Q: The target is a STAS domain-containing protein from Chelatococcus, with this sequence: MTGLSLTETTPDATILDVDLSGVEMTRLSALYLAINTAKDVLAVHCATSSGAVEDLLGFEVERLSFMLAAVQEEATHRLPNDLTERRARADIIARWGLECGQWRWVADGVKAANAA

The starting nanobody is: QVQLVESGGGSVQAGGSLRLSCAASGNRFRFYFMGWFRQGPGKEREGVASISGVTGYTYYTDSVKGRFTISQDNAKNTIYLQMNSLKPEDTAMYFCAGASEPSPFGLDEDDYNYWGRGTQVTVSS

A model of the two together, with the target as the first chain:
Amino acid sequence: MTGLSLTETTPDATILDVDLSGVEMTRLSALYLAINTAKDVLAVHCATSSGAVEDLLGFEVERLSFMLAAVQEEATHRLPNDLTERRARADIIARWGLECGQWRWVADGVKAANAA
Amino acid sequence: QVQLVESGGGSVQAGGSLRLSCAASGNRFRFYFMGWFRQGPGKEREGVASISGVTGYTYYTDSVKGRFTISQDNAKNTIYLQMNSLKPEDTAMYFCAGASEPSPFGLDEDDYNYWGRGTQVTVSS
């Protein structure tokens, strides 16, 4: 992989190449959970690592965090079409708020779920 | 250490246009959001426009929709605010802000942890 280096590929550039606009809301919710689970597993291992291994794992944790942000923004940006989509969207918003420690966003997710 | 530097402020007649720029220093540093906030005479600071460094989605306060456009360059370290059809009530100190943590988005200043010093925009009637 001599043609690829950290200066030629940035984590946010590769994350921004993923188009989520066509992904159904319930699939966004499943994706959120899958990515968050993977991030948590890698973060645990990153915390017990050092040197180059810690750097690589930390880099991947950060990439997955940007992917979670993208999923959350896509879900928030759309209007849900029915009750199933409303609940899936609300779940993503609430989970993102919990992950980020933002009480206001958790409240927004609960409100969105109840408006159905 | 990340620094945000605004430019492009100045004085203009009502109906005129200005373009603000904000450059973020720091080679590896990335923002989840960057945005513009403003504080008018005797008023609290309010959000104006923001853009996601992750998706490129933009957000605007209602009073500027259709008149202001936020954008970013391909490097994602510089944002711009094109302000058209300026009104006297747009007179304010405009601040560039960045959110470097995964938590914040939108137009709430509490979600931003990096701030520029501001650039003055004055709109004469």

A: All structures here are modeled, so every effect on binding is a prediction rather than a measurement.

Q: What does Y57->W/S103->R do in the nanobody?

A: In CDR2, Y57 lies against target E73, E74 and H77 and hydrogen-bonds to E74. In CDR3, S103 only grazes target W96, C100 and W105. Predicted affinity increases, and this becomes the parent sequence, the design on which further swaps are made.

W57 keeps just the H77 contact, while R103 makes a backbone hydrogen bond with W96. The nanobody shifts, bringing its P104 onto target C100 and Q102 and its F105 onto H77, and taking its F33 off E73. Better seating of CDR3 may explain the gain, though neither swap can be credited alone.

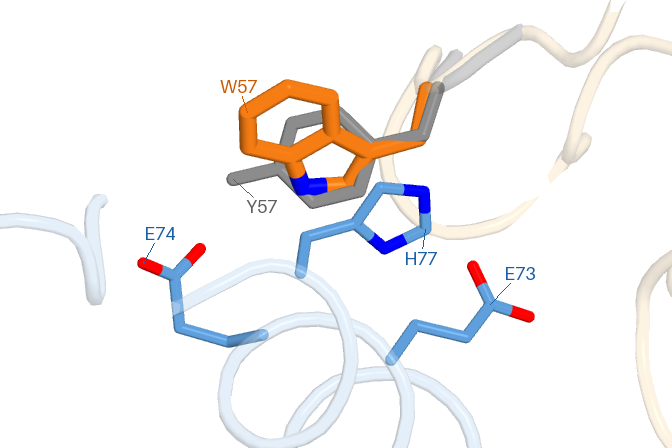
Y57->W is shown near target E73, E74 and H77, with the old side chain gray, the new one orange and target residues blue. The close-ups each come from a single predicted structure, whose polar contacts are dashed; the text counts only contacts that most of the models share.

Q: What about V54->L/W57->Y?

A: V54 in CDR2 sits on a nonpolar helical patch of target F66, A69 and A70, and W57 rests on target H77. Computed binding goes down sharply, so the parent sequence stays. No reliable pose emerges. Since tyrosine was accommodated at 57 originally, the longer leucine is the likelier culprit.

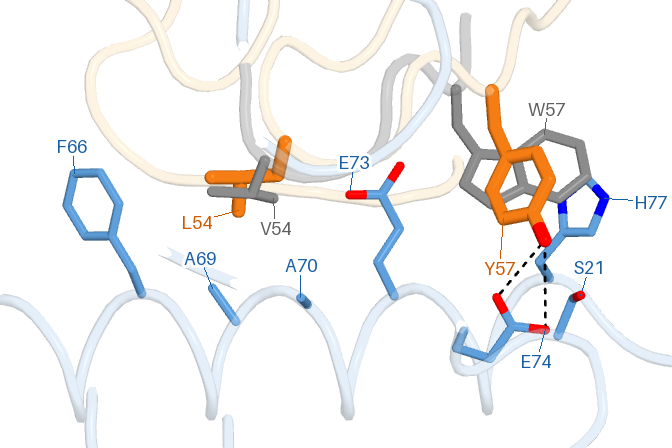
V54->L/W57->Y is shown with target F66, A69, A70, E73 and H77.

Q: And P102->I by itself?

A: P102 in CDR3 leans against target W96. The swap is strongly disfavored by the calculation and is dropped. The nanobody cannot be placed with confidence. Isoleucine is also nonpolar, so proline's compact ring or its restraint on the backbone probably matters.

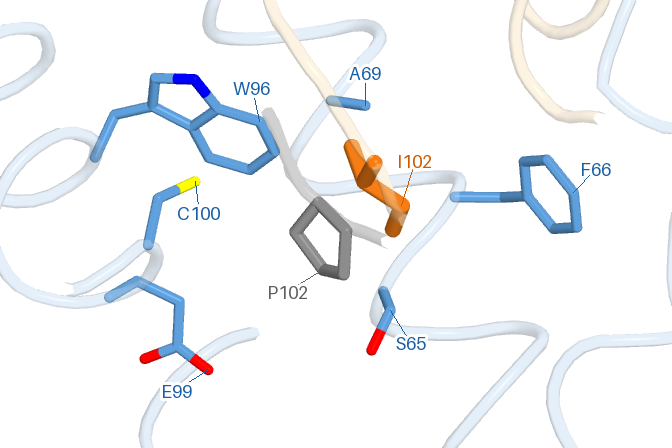
P102->I is shown with target F66, A69, W96 and C100.

Q: How does Y32->K/F105->H fare?

A: Y32 in CDR1 touches target S65, F66 and A69 and hydrogen-bonds to S65, while F105 in CDR3 touches target E73 and H77. The pair is predicted to weaken binding and is not kept.

K32 retains the S65 and F66 contacts and adds a salt bridge to target E62, but H105 finds no stable partner. In the altered pose, binder F29 meets target F59 and E62, and binder Y59 hydrogen-bonds to H77, while binder P104 leaves target C100 and Q102. The CDR3 losses may outweigh the gains.

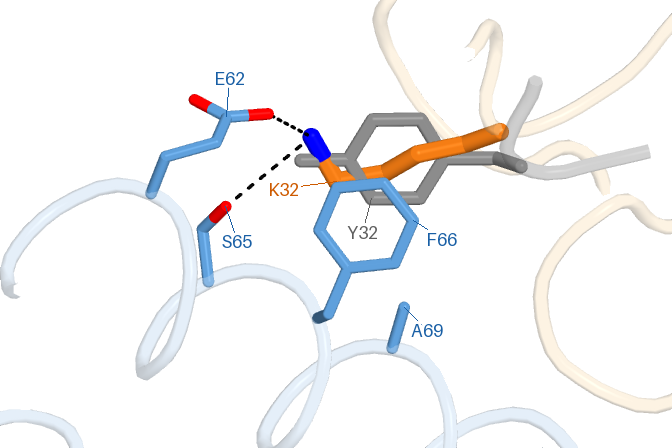
Y32->K is shown beside target E62, S65, F66 and A69.

Q: What happens with Y32->F/T55->V?

A: Y32 has its hydrogen bond to target S65. T55 in CDR2 nestles against target A70 and E73 and hydrogen-bonds to E73. Predicted affinity decreases greatly, and the parent sequence stands. There is no dependable pose to inspect. Each swap removes a hydroxyl, so lost hydrogen bonding is plausible, but this step cannot say which one matters.

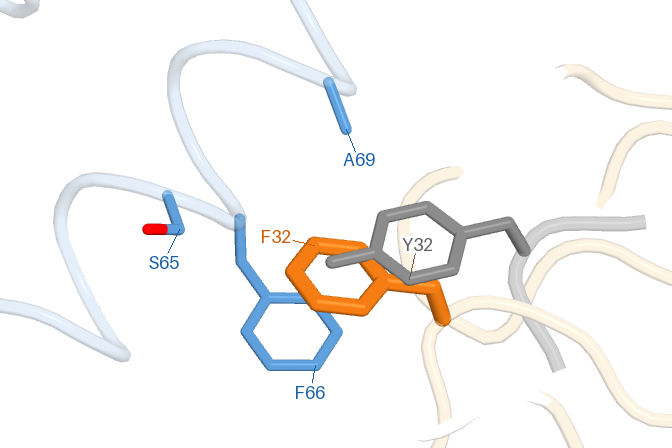
Y32->F is shown beside target S65, F66 and A69.

Q: And R28->N/Y32->K?

A: R28 in CDR1 has no consistent contact in the parent sequence, whereas Y32 lies along target S65, F66 and A69. The calculation strongly disfavors the pair, which is discarded. Its placement is uncertain. K32 allowed a defined pose earlier, so R28 may have an indirect role, but the contacts do not explain it.

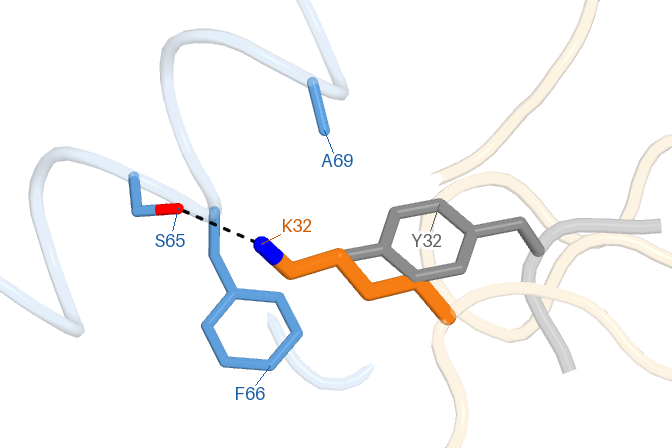
Y32->K is shown with target S65, F66 and A69.

Q: What does Y32->F/S52->N give?

A: Y32 hydrogen-bonds to target S65, and S52 in CDR2 to target E73. Computed binding goes far down, and neither swap is kept. The model settles on no clear arrangement. Asparagine may be too long to reproduce serine's bond, although its effect cannot be separated from that of F32.

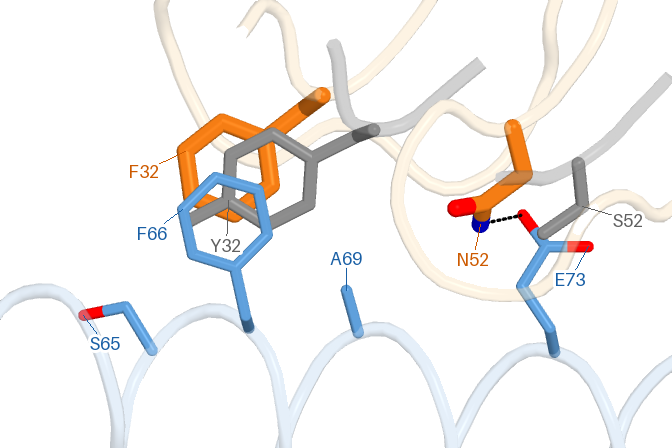
Y32->F/S52->N is shown with target S65, F66, A69 and E73.

Q: How about T55->I/D111->E?

A: T55 contacts target A70 and E73, while D111 in CDR3 just brushes target Q102. This step is predicted to weaken binding severely, leaving the parent sequence in place. No trustworthy pose results. Like valine, isoleucine lacks the hydroxyl that bonds to E73, which suggests a shared cause.

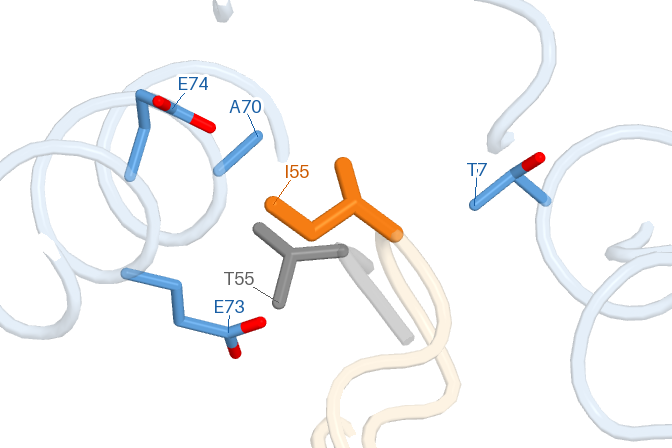
T55->I is shown near target A70, E73 and E74.

Q: What comes of W57->V/P102->G?

A: W57 rests on target H77, and P102 on target W96. Predicted affinity decreases steeply, so the pair is set aside.

V57 still reaches H77, but G102 only skims W96 and C100. The pose moves: binder T55 loses its packing against target E73, binder P104 leaves target C100 and Q102, and binder R103 approaches the likewise positive target R104. Glycine may loosen CDR3, consistent with a need for proline, though V57 could contribute.

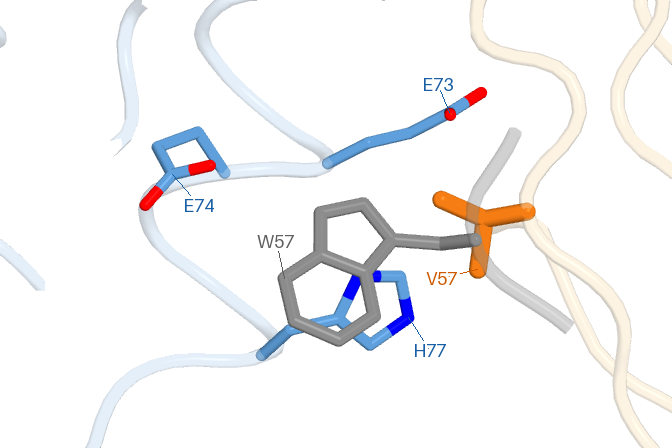
W57->V is shown near target E73, E74 and H77.

Q: And T55->D/P102->R?

A: T55 hydrogen-bonds to target E73, and P102 lies against target W96. The pair is heavily disfavored by the calculation and is not carried forward. With no reliable pose, reasons are tentative: aspartate would face acidic E73, and arginine replaces a compact ring with a long, charged chain.

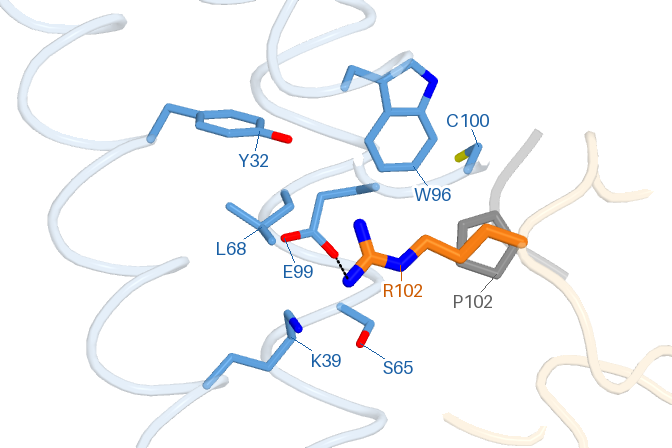
P102->R is shown with target S65, L68, W96, E99 and C100.

Q: What does Y59->N do alone?

A: Y59 in CDR2 lies against target H77. Computed binding goes up, and N59 enters the parent sequence.

The asparagine has no lasting target contact itself. The nanobody repositions, so its V54 gains target L16 while its F105 leaves H77. The benefit seems indirect, perhaps because removing a bulky ring lets CDR2 settle against the target loop carrying L16.

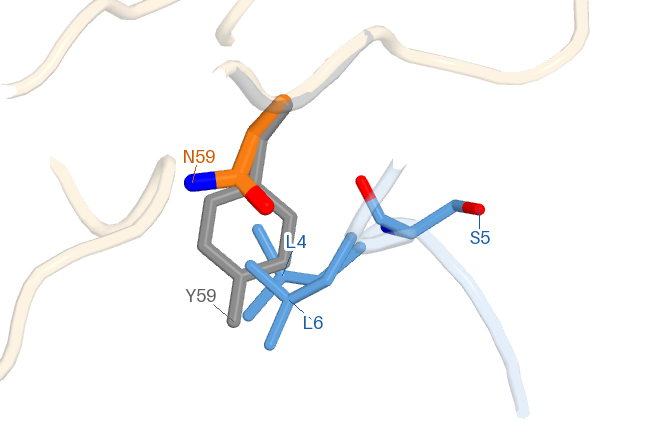
Y59->N is shown near target L4, S5 and L6, with the old binder laid onto the new pose.

Q: What about Y32->F/V54->L on that parent sequence?

A: Y32 still touches target S65, F66 and A69, and V54 now fits among target L16, F66, A69 and A70. Predicted affinity decreases sharply, and the pair is dropped. The complex has no well-defined pose. Leucine may crowd valine's site, but again it is not tested alone.

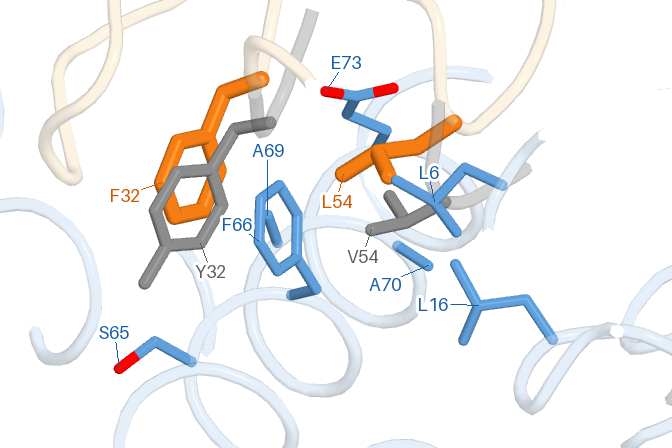
Y32->F/V54->L is shown with target L16, S65, F66, A69 and A70.

Q: How does S52->T/F105->L turn out?

A: Both old residues meet target E73, S52 through a hydrogen bond and F105 through packing. The swaps are predicted to weaken binding greatly, so the parent sequence is unchanged.

T52 keeps the bond and also presses against E73, but L105 only grazes target H77 and W105. As the pose changes, binder G53 loses a backbone hydrogen bond with target I15, and binder Y32 and V54 lose packing against target S65 and A69, respectively. Either the added methyl or the missing ring could be unseating the loops.

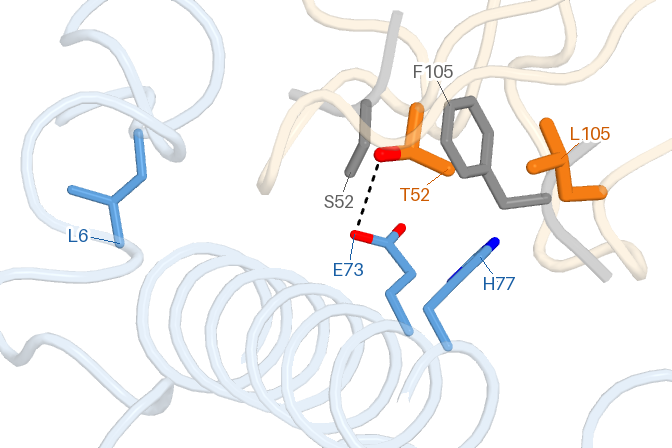
S52->T/F105->L is shown with target L6, E73 and H77.

Q: And N59->Y/F105->M?

A: N59 has no regular partner, and F105 touches target E73. Computed binding goes down by a wide margin, and neither swap stays.

Y59 packs against and hydrogen-bonds to target H77, while M105 hardly reaches E73. The nanobody shifts, losing the links from its G53, V54 and Q72 to target I15, L16 and D12, respectively. Restoring tyrosine plausibly undoes the earlier gain at this loop, and methionine may add to the cost.

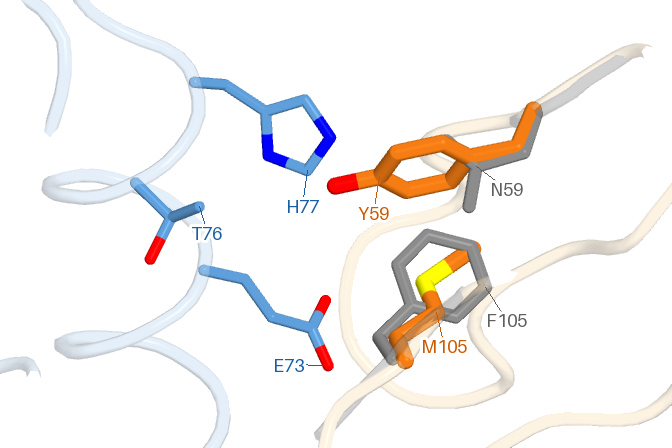
N59->Y/F105->M is shown near target E73, T76 and H77, with the old binder laid onto the new pose.

Q: What follows from F105->P/D108->E?

A: F105 lies against target E73, and D108 in CDR3 forms a salt bridge with target R104. The calculation strongly disfavors this step, so the parent sequence holds. No convincing pose is found. Glutamate preserves the charge, making a proline-induced change in loop shape the more tempting explanation, though an unproven one.

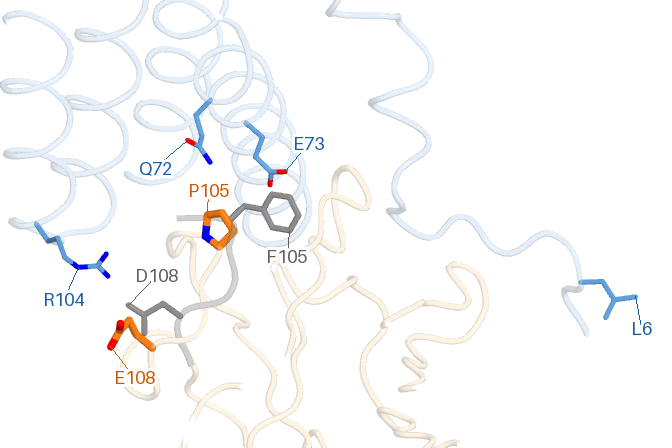
F105->P/D108->E is shown with target Q72, E73 and R104.

Q: What about T55->R/F105->L?

A: T55 touches target A70 and hydrogen-bonds to target E73, which F105 also contacts. There is a large decrease in predicted affinity, and the pair is discarded.

R55 still lies against A70 and E73, with a backbone hydrogen bond to E73 and a salt bridge to target E74. L105 has no stable contact. The pose moves, giving binder R30 a salt bridge to target D12 but separating binder G53, V54 and Q72 from their target loop partners. New charge pairs apparently cannot make up for the lost fit.

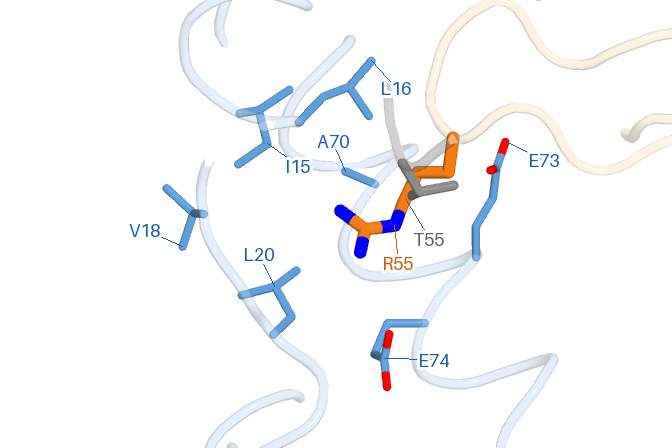
T55->R is shown with target I15, L16, A70, E73 and E74.

Q: How does Y32->F/R103->P fare?

A: Y32 hydrogen-bonds to target S65 and touches F66 and A69, while R103 has a backbone hydrogen bond with target W96. The pair is predicted to strengthen binding and joins the parent sequence.

F32 has no persistent contact, and P103 rests on target W105. In the rearranged complex, binder F31 takes over F66 and A69, and binder V54 gains a backbone-to-backbone hydrogen bond with target L16. Binder P104 and F105 leave target C100 and E73, respectively. Three consecutive prolines may stiffen CDR3 in a useful shape. Neither swap is isolated, but the hydroxyl at 32 appears dispensable in this setting.

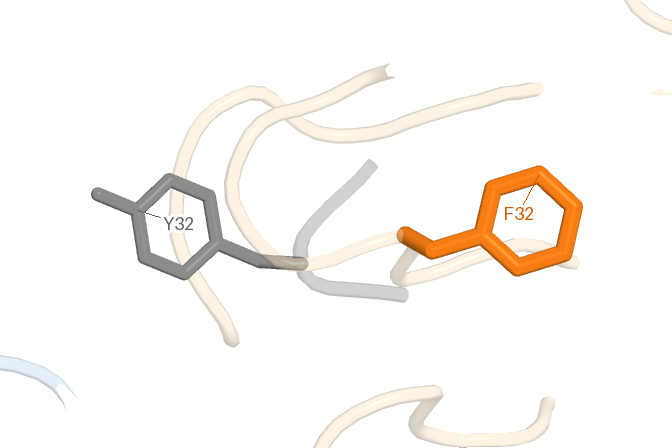
Y32->F is shown with the old binder laid onto the new pose and no target residue near enough to draw.

Q: And V54->L/D108->E?

A: V54 has its backbone bond to target L16 and fits against L16, F66 and A70. Binder D108 now lacks a steady partner. Computed binding goes down, so the parent sequence is retained.

L54 instead bonds with and packs against target I15, and E108 touches target R104. Binder F32 and F105 gain target F66 and T76, respectively, but binder F31 leaves F66 and A69, and binder R30 loses its salt bridge to target E62. Leucine may again fit poorly where valine sat, although it always comes with another swap.

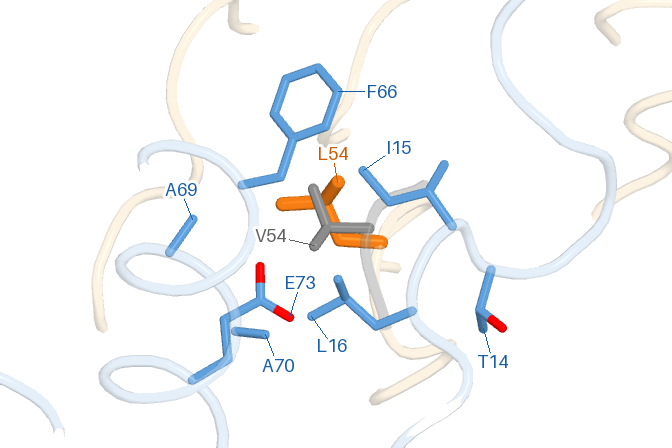
V54->L is shown with target I15, L16, F66, A69 and A70.

Q: Which design comes out best overall?

A: It carries Y32->F/Y57->W/Y59->N/S103->P. Its predicted affinity is far above that of the start, and its modeled interface is moderately confident. Its sequence is: QVQLVESGGGSVQAGGSLRLSCAASGNRFRFFFMGWFRQGPGKEREGVASISGVTGWTNYTDSVKGRFTISQDNAKNTIYLQMNSLKPEDTAMYFCAGASEPPPFGLDEDDYNYWGRGTQVTVSS

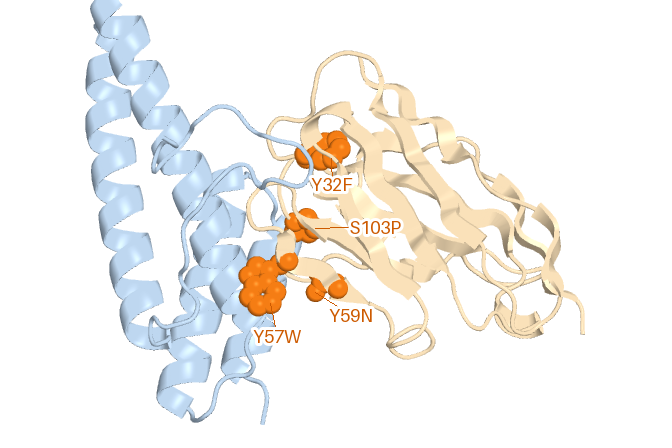
The whole final complex is shown with the target pale blue, the binder pale orange and side chains that differ from the start as orange spheres.

Q: What does this target want from a binder?

A: The predictions favor a compact CDR2 spanning a target helix and the nearby loop. Small hydroxyl side chains at binder 52 and 55 hydrogen-bond to target E73, binder G53 and V54 pair backbones with target I15 and L16, and the valine fits against target L16, F66 and A70. Binder W57 covers target E73 and H77. Asparagine is preferred to tyrosine at 59 and hydrogen-bonds to H77 in the final model.

They also favor a proline-rich CDR3, with P102 on target W96, P103 and P104 on target W105, and an acidic D111 paired with target R104. In CDR1, aromatic F31 covers target F66 and A69, and basic R30 pairs with target E62.

The clearest thing to avoid is replacing binder P102. The calculations also argue against leucine at 54 and against changing S52, T55 or F105, though that evidence comes from paired swaps. An added salt bridge is not enough to raise predicted affinity when the loops lose their fit.